Biochemist: What is the target, and where does the binder sit?

Structural biologist: It is a STAS domain-containing protein from Nonomuraea, possibly just one domain of it. A nanobody is modelled against a largely hydrophobic helical surface and its adjoining loops, with charged residues around the rim. All structures and binding effects here are computed, with no experimental measurement behind them.

Biochemist: These are the sequences, each numbered sequentially rather than by an antibody scheme.

Target: MDALTLTTRERDGTATVSVAGEIDIATIGQLRRYVLEIVAGGVRRVVLDMTKVSFIDAAGLGAMVGLATLAAQRGVALVLGEVSAAVTRLVEVTGLGDRFAVQTG

Starting nanobody: EVQLVESGGGVVQPGGSLRLSCAASGSISSSDILAWYRQAPGKQRELVALIIGDDQIFSADSVKGRFTISRVNAKDTVYLQMNSLRPEDTALYYCYMITFRRSRFFDYWGQGTLVTVSS

Each variant is compared with the best design so far, the reference. How does F58L with F100N fare?

Structural biologist: It scores far below the reference, with no reliable placement. Originally, the binder's Phe58 in CDR2 lies against the target's Val65, Leu96 and Arg99, and Phe100 in CDR3 covers target Ile56, Asp57, Ala58 and Leu90. Losing both rings probably removes too much nonpolar surface.

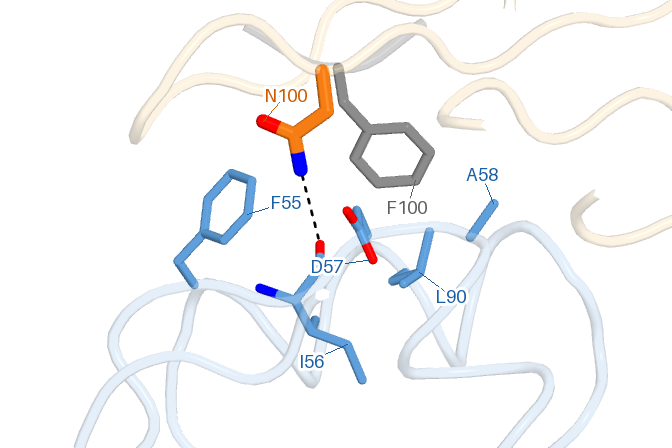
F100N near target Phe55, Ile56, Asp57, Ala58 and Leu90, with the old side chain gray, the new orange and target residues blue. Only one of the repeated predictions is pictured each time, with dashes for its possible hydrogen bonds; a bond that most other predictions lack is treated as absent in the text.

Biochemist: What about L50R with F105G?

Structural biologist: Computed binding goes down sharply, and the pose is uncertain. The binder's Leu50 in CDR2 originally meets target Thr94, while Phe105 in CDR3 rests on target Arg89, Leu90 and Val93. Arginine may be hard to bury, and glycine leaves no side chain to pack.

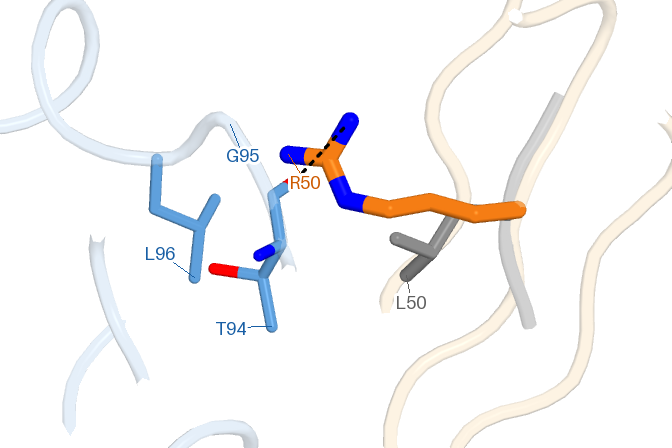
L50R near target Thr94, Gly95 and Leu96.

Biochemist: And G53I with F100A?

Structural biologist: That is computed to be very unfavorable, without a dependable pose. The binder's Gly53 in CDR2 only grazes target Ala58. Isoleucine could strain that loop, while alanine would vacate the space Phe100 fills.

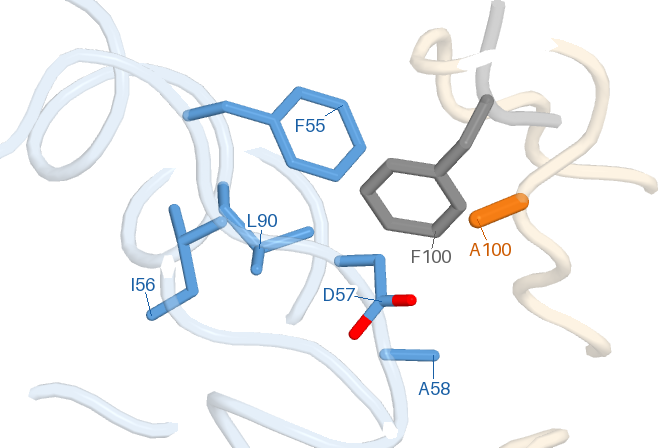
F100A near target Phe55, Ile56, Asp57, Ala58 and Leu90.

Biochemist: How about I52H with R102L?

Structural biologist: It is far inferior by the score, and its position is unresolved. The binder's Ile52 in CDR2 normally nestles against target Ala58, Leu61 and Gly62, and Arg102 in CDR3 pairs with target Glu22. Added polarity on a greasy patch or the missing charge could be responsible.

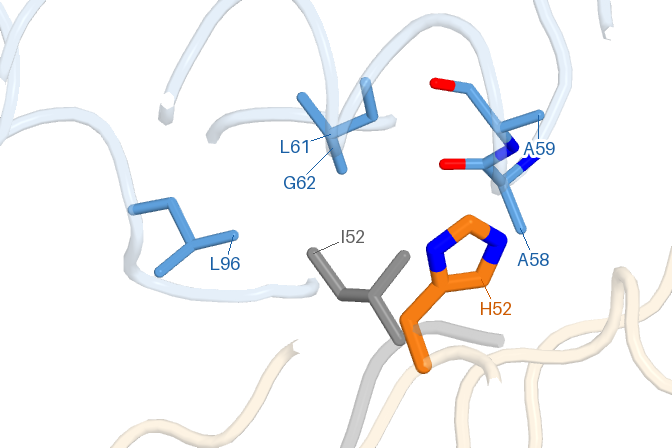
I52H, laid onto the earlier design's pose, near target Ala58, Ala59, Leu61, Gly62 and Leu96.

Biochemist: What do I33V and F105S give?

Structural biologist: A variant that scores below the reference and docks uncertainly. Valine shortens the binder's Ile33, which touches target Ala58 from CDR1, and serine removes the ring lying on target Leu90 and Val93. Both plausibly weaken packing.

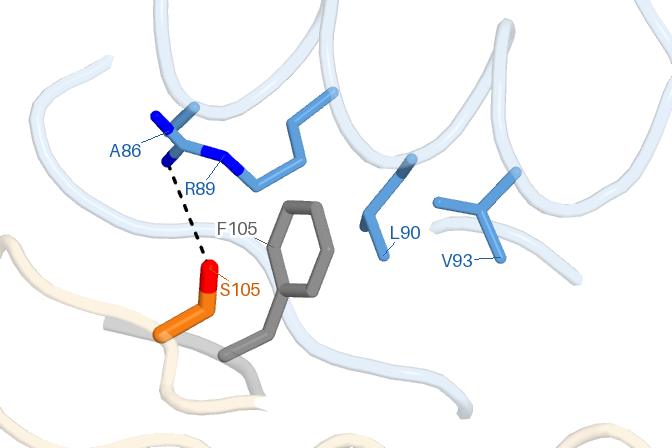
F105S near target Ala86, Arg89, Leu90 and Val93.

Biochemist: And Y96V with F100M?

Structural biologist: Computed binding goes down steeply, with no trustworthy pose. The binder's Tyr96, at the base of CDR3, only brushes target Val93 but might support the loop. Methionine is hydrophobic yet lacks the flat face of Phe100. Their effects cannot be separated.

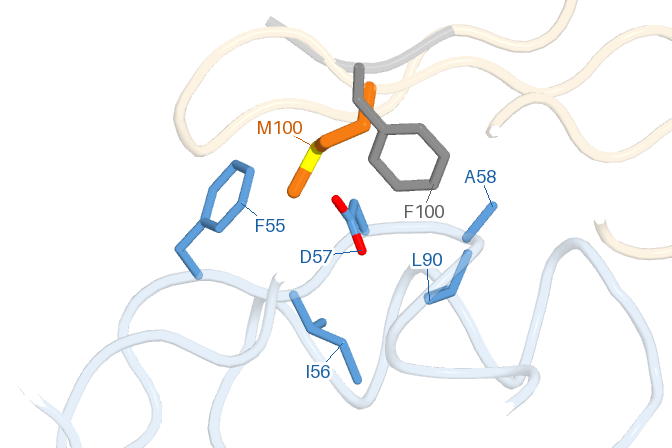
F100M near target Phe55, Ile56, Asp57, Ala58 and Leu90.

Biochemist: What happens with D32V and S103K?

Structural biologist: The pair is computed to be favorable and becomes the reference. In CDR3, the binder's Ser103 scarcely reaches target Phe55, whereas lysine lies against it and forms salt bridges with target Asp2 and Glu22. Position 32 in CDR1 just skims target Ala58 either way, and the binder's Gln56 loses its hydrogen bond to the target's Gly62 backbone. Charge pairing is the likelier explanation, though it isn't isolated.

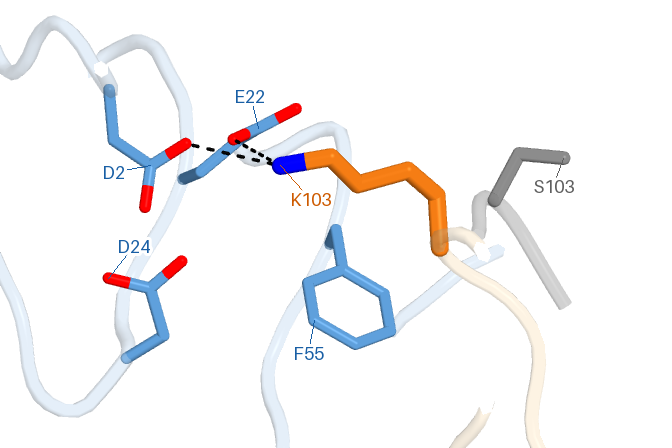
S103K near target Asp2, Glu22, Asp24 and Phe55.

Biochemist: What does Q56F do?

Structural biologist: It scores level with the reference and is not kept. This CDR2 position goes from grazing target Gly62 and Val65 to packing on Val65. Binder Ser31 gains a hydrogen bond to the target's Ala58 backbone, but binder Ile33 leaves target Thr94, so the effects may cancel.

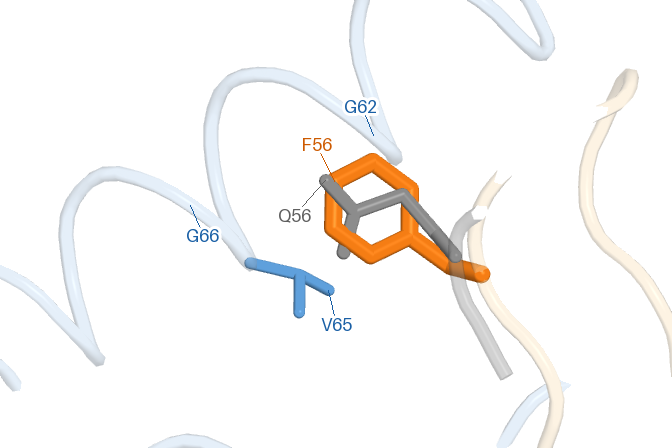
Q56F near target Gly62, Val65 and Gly66.

Biochemist: How do F105Y and D107E compare?

Structural biologist: They are superior by the score, and both carry forward. Tyrosine preserves the ring on target Arg89 and Leu90. Nearby in CDR3, glutamate retains aspartate's salt bridge to Arg89 and also packs against it, perhaps through its longer reach. Binder Phe100 gains contact with target Ile56. Neither change can claim the credit alone.

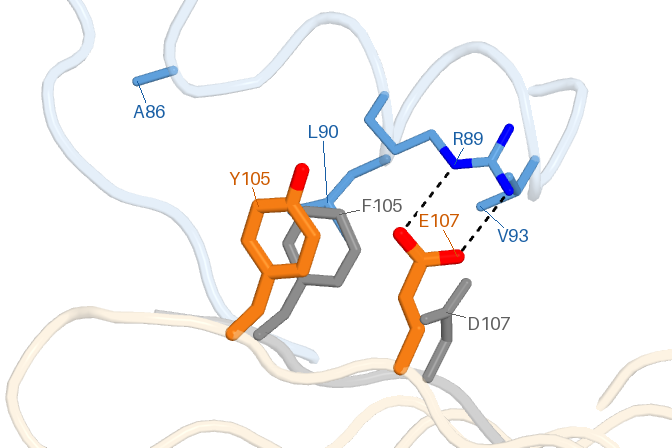
F105Y and D107E near target Ala86, Arg89, Leu90 and Val93.

Biochemist: And Y96S with F100M?

Structural biologist: Computed binding goes down. Binder Ser96 has no persistent target contact, where tyrosine brushed Arg89 and Val93. Met100 keeps target Phe55 and Asp57 but loses Ile56, Ala58 and Leu90, suggesting that it fills the hollow poorly. Among other shifts, binder Lys64 approaches the like-charged target Arg99.

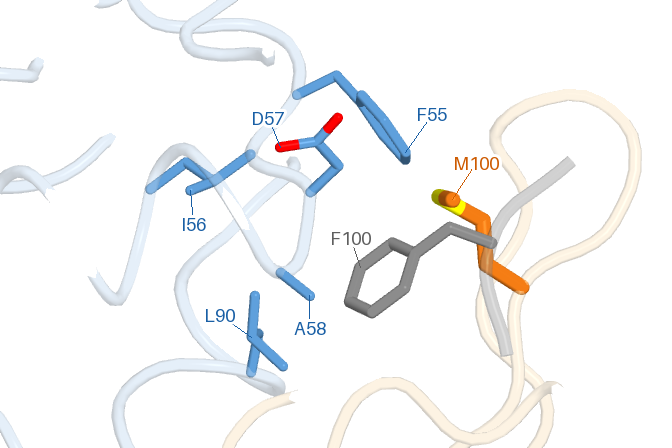
F100M near target Phe55, Ile56, Asp57, Ala58 and Leu90.

Biochemist: What about K103H with R104F?

Structural biologist: This variant is inferior by the score. Histidine still lies against target Glu22 and Phe55, but a hydrogen bond replaces lysine's salt bridge to Glu22. The binder's position 104 hardly meets Phe55 with either residue. Histidine is mostly neutral, so lost positive charge, at either position, may explain it.

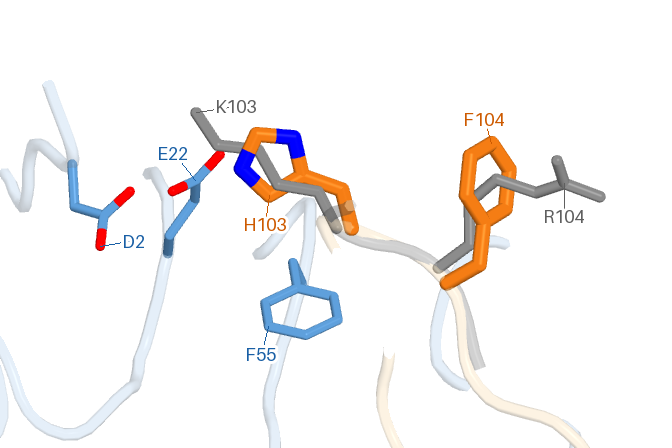
K103H and R104F near target Asp2, Glu22 and Phe55.

Biochemist: And E107M?

Structural biologist: It scores far below the reference. Methionine settles on target Val93, giving up both the salt bridge and the packing with target Arg89, while binder Phe100 loses target Ile56. This single change suggests the acid matters greatly.

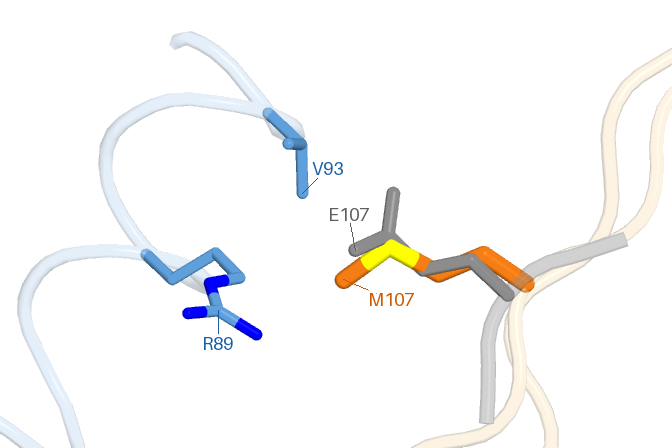
E107M near target Arg89 and Val93.

Biochemist: How does L50A with F58E fare?

Structural biologist: Computed binding is essentially unchanged, so the reference stays. Binder Glu58 keeps phenylalanine's contact with target Arg99, adds a salt bridge to it and touches target Leu96. Ala50 nearly loses target Thr94, which binder Leu47 and Ile52 now meet, Ile52 leaving target Ala58. The new charge pair may offset lost packing.

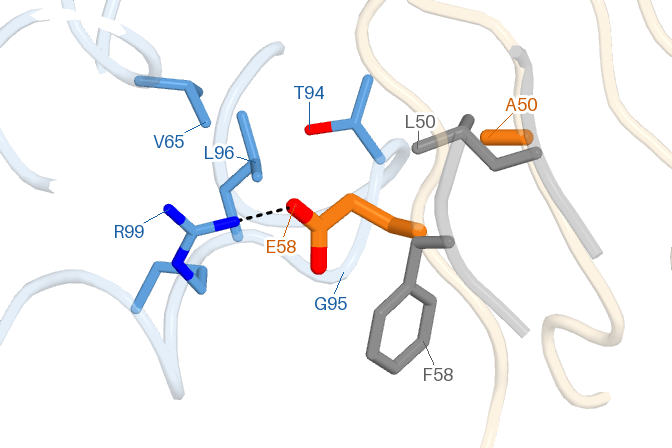
F58E and L50A near target Val65, Thr94, Gly95, Leu96 and Arg99.

Biochemist: What comes of Y105E?

Structural biologist: It is computed to be unfavorable. Glutamate forms a salt bridge with target Arg89 but abandons target Leu90. Binder Ile98 also loses Leu90, and Phe100 loses target Ile56. The ring seems to support a hydrophobic cluster worth more than another charge pair.

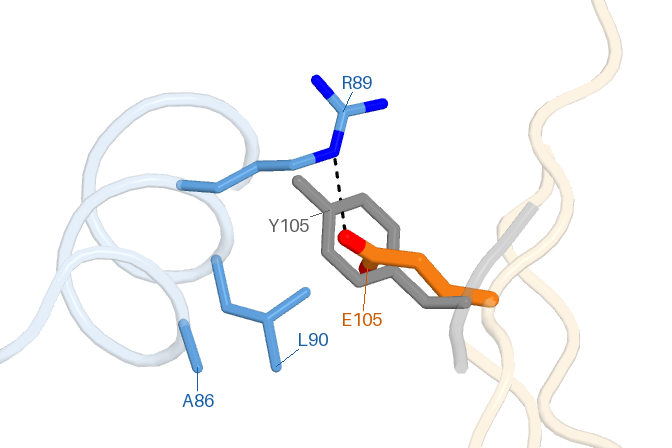
Y105E near target Ala86, Arg89 and Leu90.

Biochemist: And S31N?

Structural biologist: Computed binding goes up, making this the reference. In CDR1, asparagine preserves serine's hydrogen bond to the target's Ala58 backbone, and also packs against and hydrogen-bonds to target Asp57. The longer amide appears to suit this polar edge.

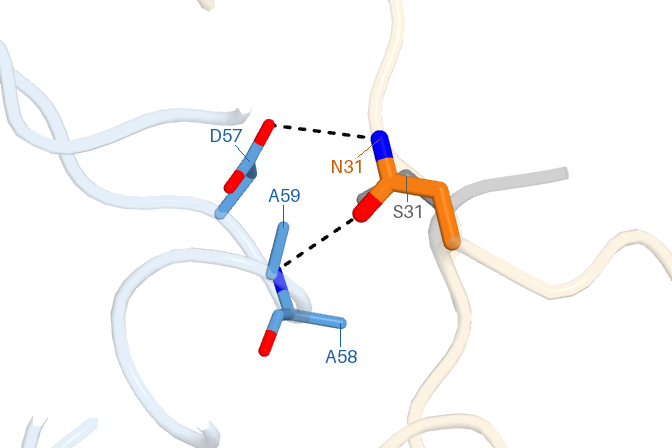
S31N near target Asp57, Ala58 and Ala59.

Biochemist: What does K103R give?

Structural biologist: A near tie by the score, so lysine stays. Arginine keeps the packing on target Glu22 and Phe55 and the Glu22 salt bridge, though not the one lysine now makes with target Asp24. Either positive side chain seems adequate.

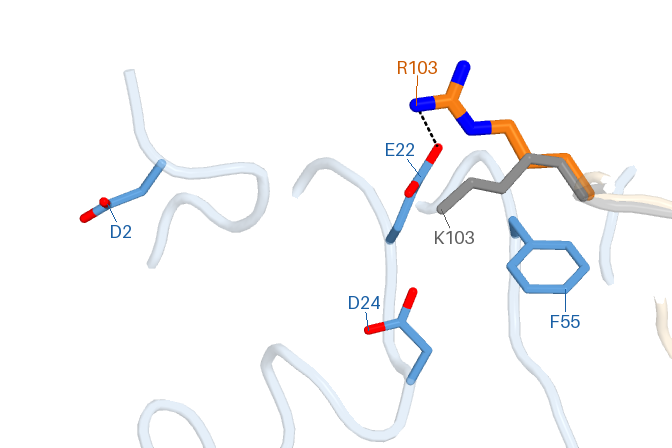
K103R near target Asp2, Glu22, Asp24 and Phe55.

Biochemist: And L50Y?

Structural biologist: It scores below the reference. Tyrosine touches target Thr94 as leucine does, and adds hydrogen bonds to that residue's backbone and to target Arg99. These contacts don't explain the decline.

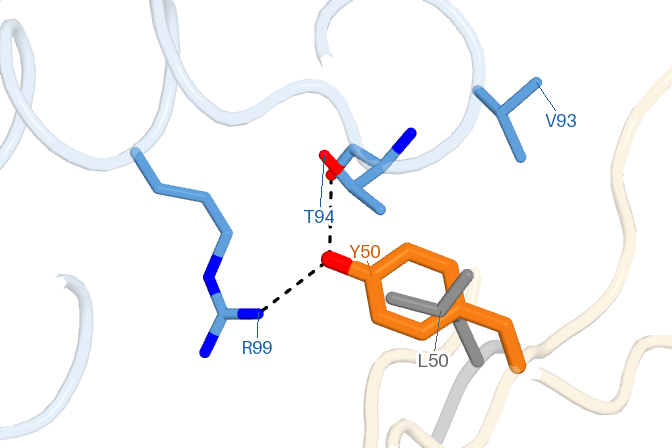
L50Y near target Val93, Thr94 and Arg99.

Biochemist: Which design is best overall?

Structural biologist: The one carrying S31N, D32V, S103K, F105Y and D107E. It scores far above the start, and its interface is predicted with confidence.

Final nanobody: EVQLVESGGGVVQPGGSLRLSCAASGSISSNVILAWYRQAPGKQRELVALIIGDDQIFSADSVKGRFTISRVNAKDTVYLQMNSLRPEDTALYYCYMITFRRKRYFEYWGQGTLVTVSS

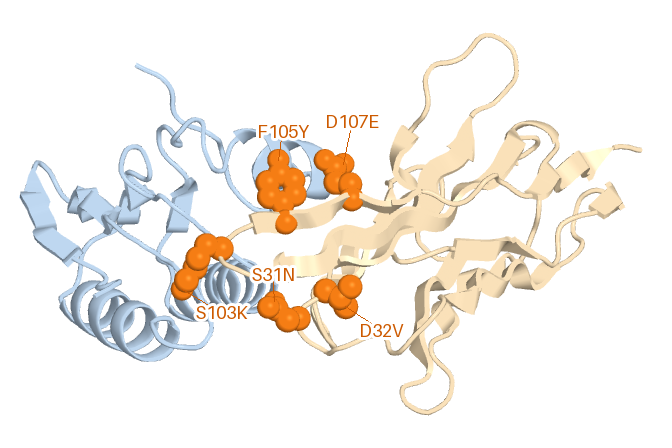
The whole final complex, with the target pale blue, the binder pale orange and side chains differing from the start as orange spheres.

Biochemist: What does this target want from a binder?

Structural biologist: The predictions favor a hydrophobic center with matched polar edges. Keep binder Phe100 over target residues 55 to 58 and Leu90, though it is only ever changed alongside another position, and an aromatic ring at 105 against target Arg89 and Leu90. Binder Leu50, Ile52 and Ile98 complete the packing, and framework Tyr37 hydrogen-bonds to the target's Val93 backbone.

At the rim, they favor an acid at binder 107 for target Arg89, lysine or arginine at 103 for target Glu22, and asparagine at 31 for target Asp57. Binder 56 tolerates phenylalanine, and 58 accepts glutamate when paired with Ala50. They argue against stripping the CDR3 rings, removing those rim charges or placing bulky tyrosine at 50, even when the replacement gains a polar contact.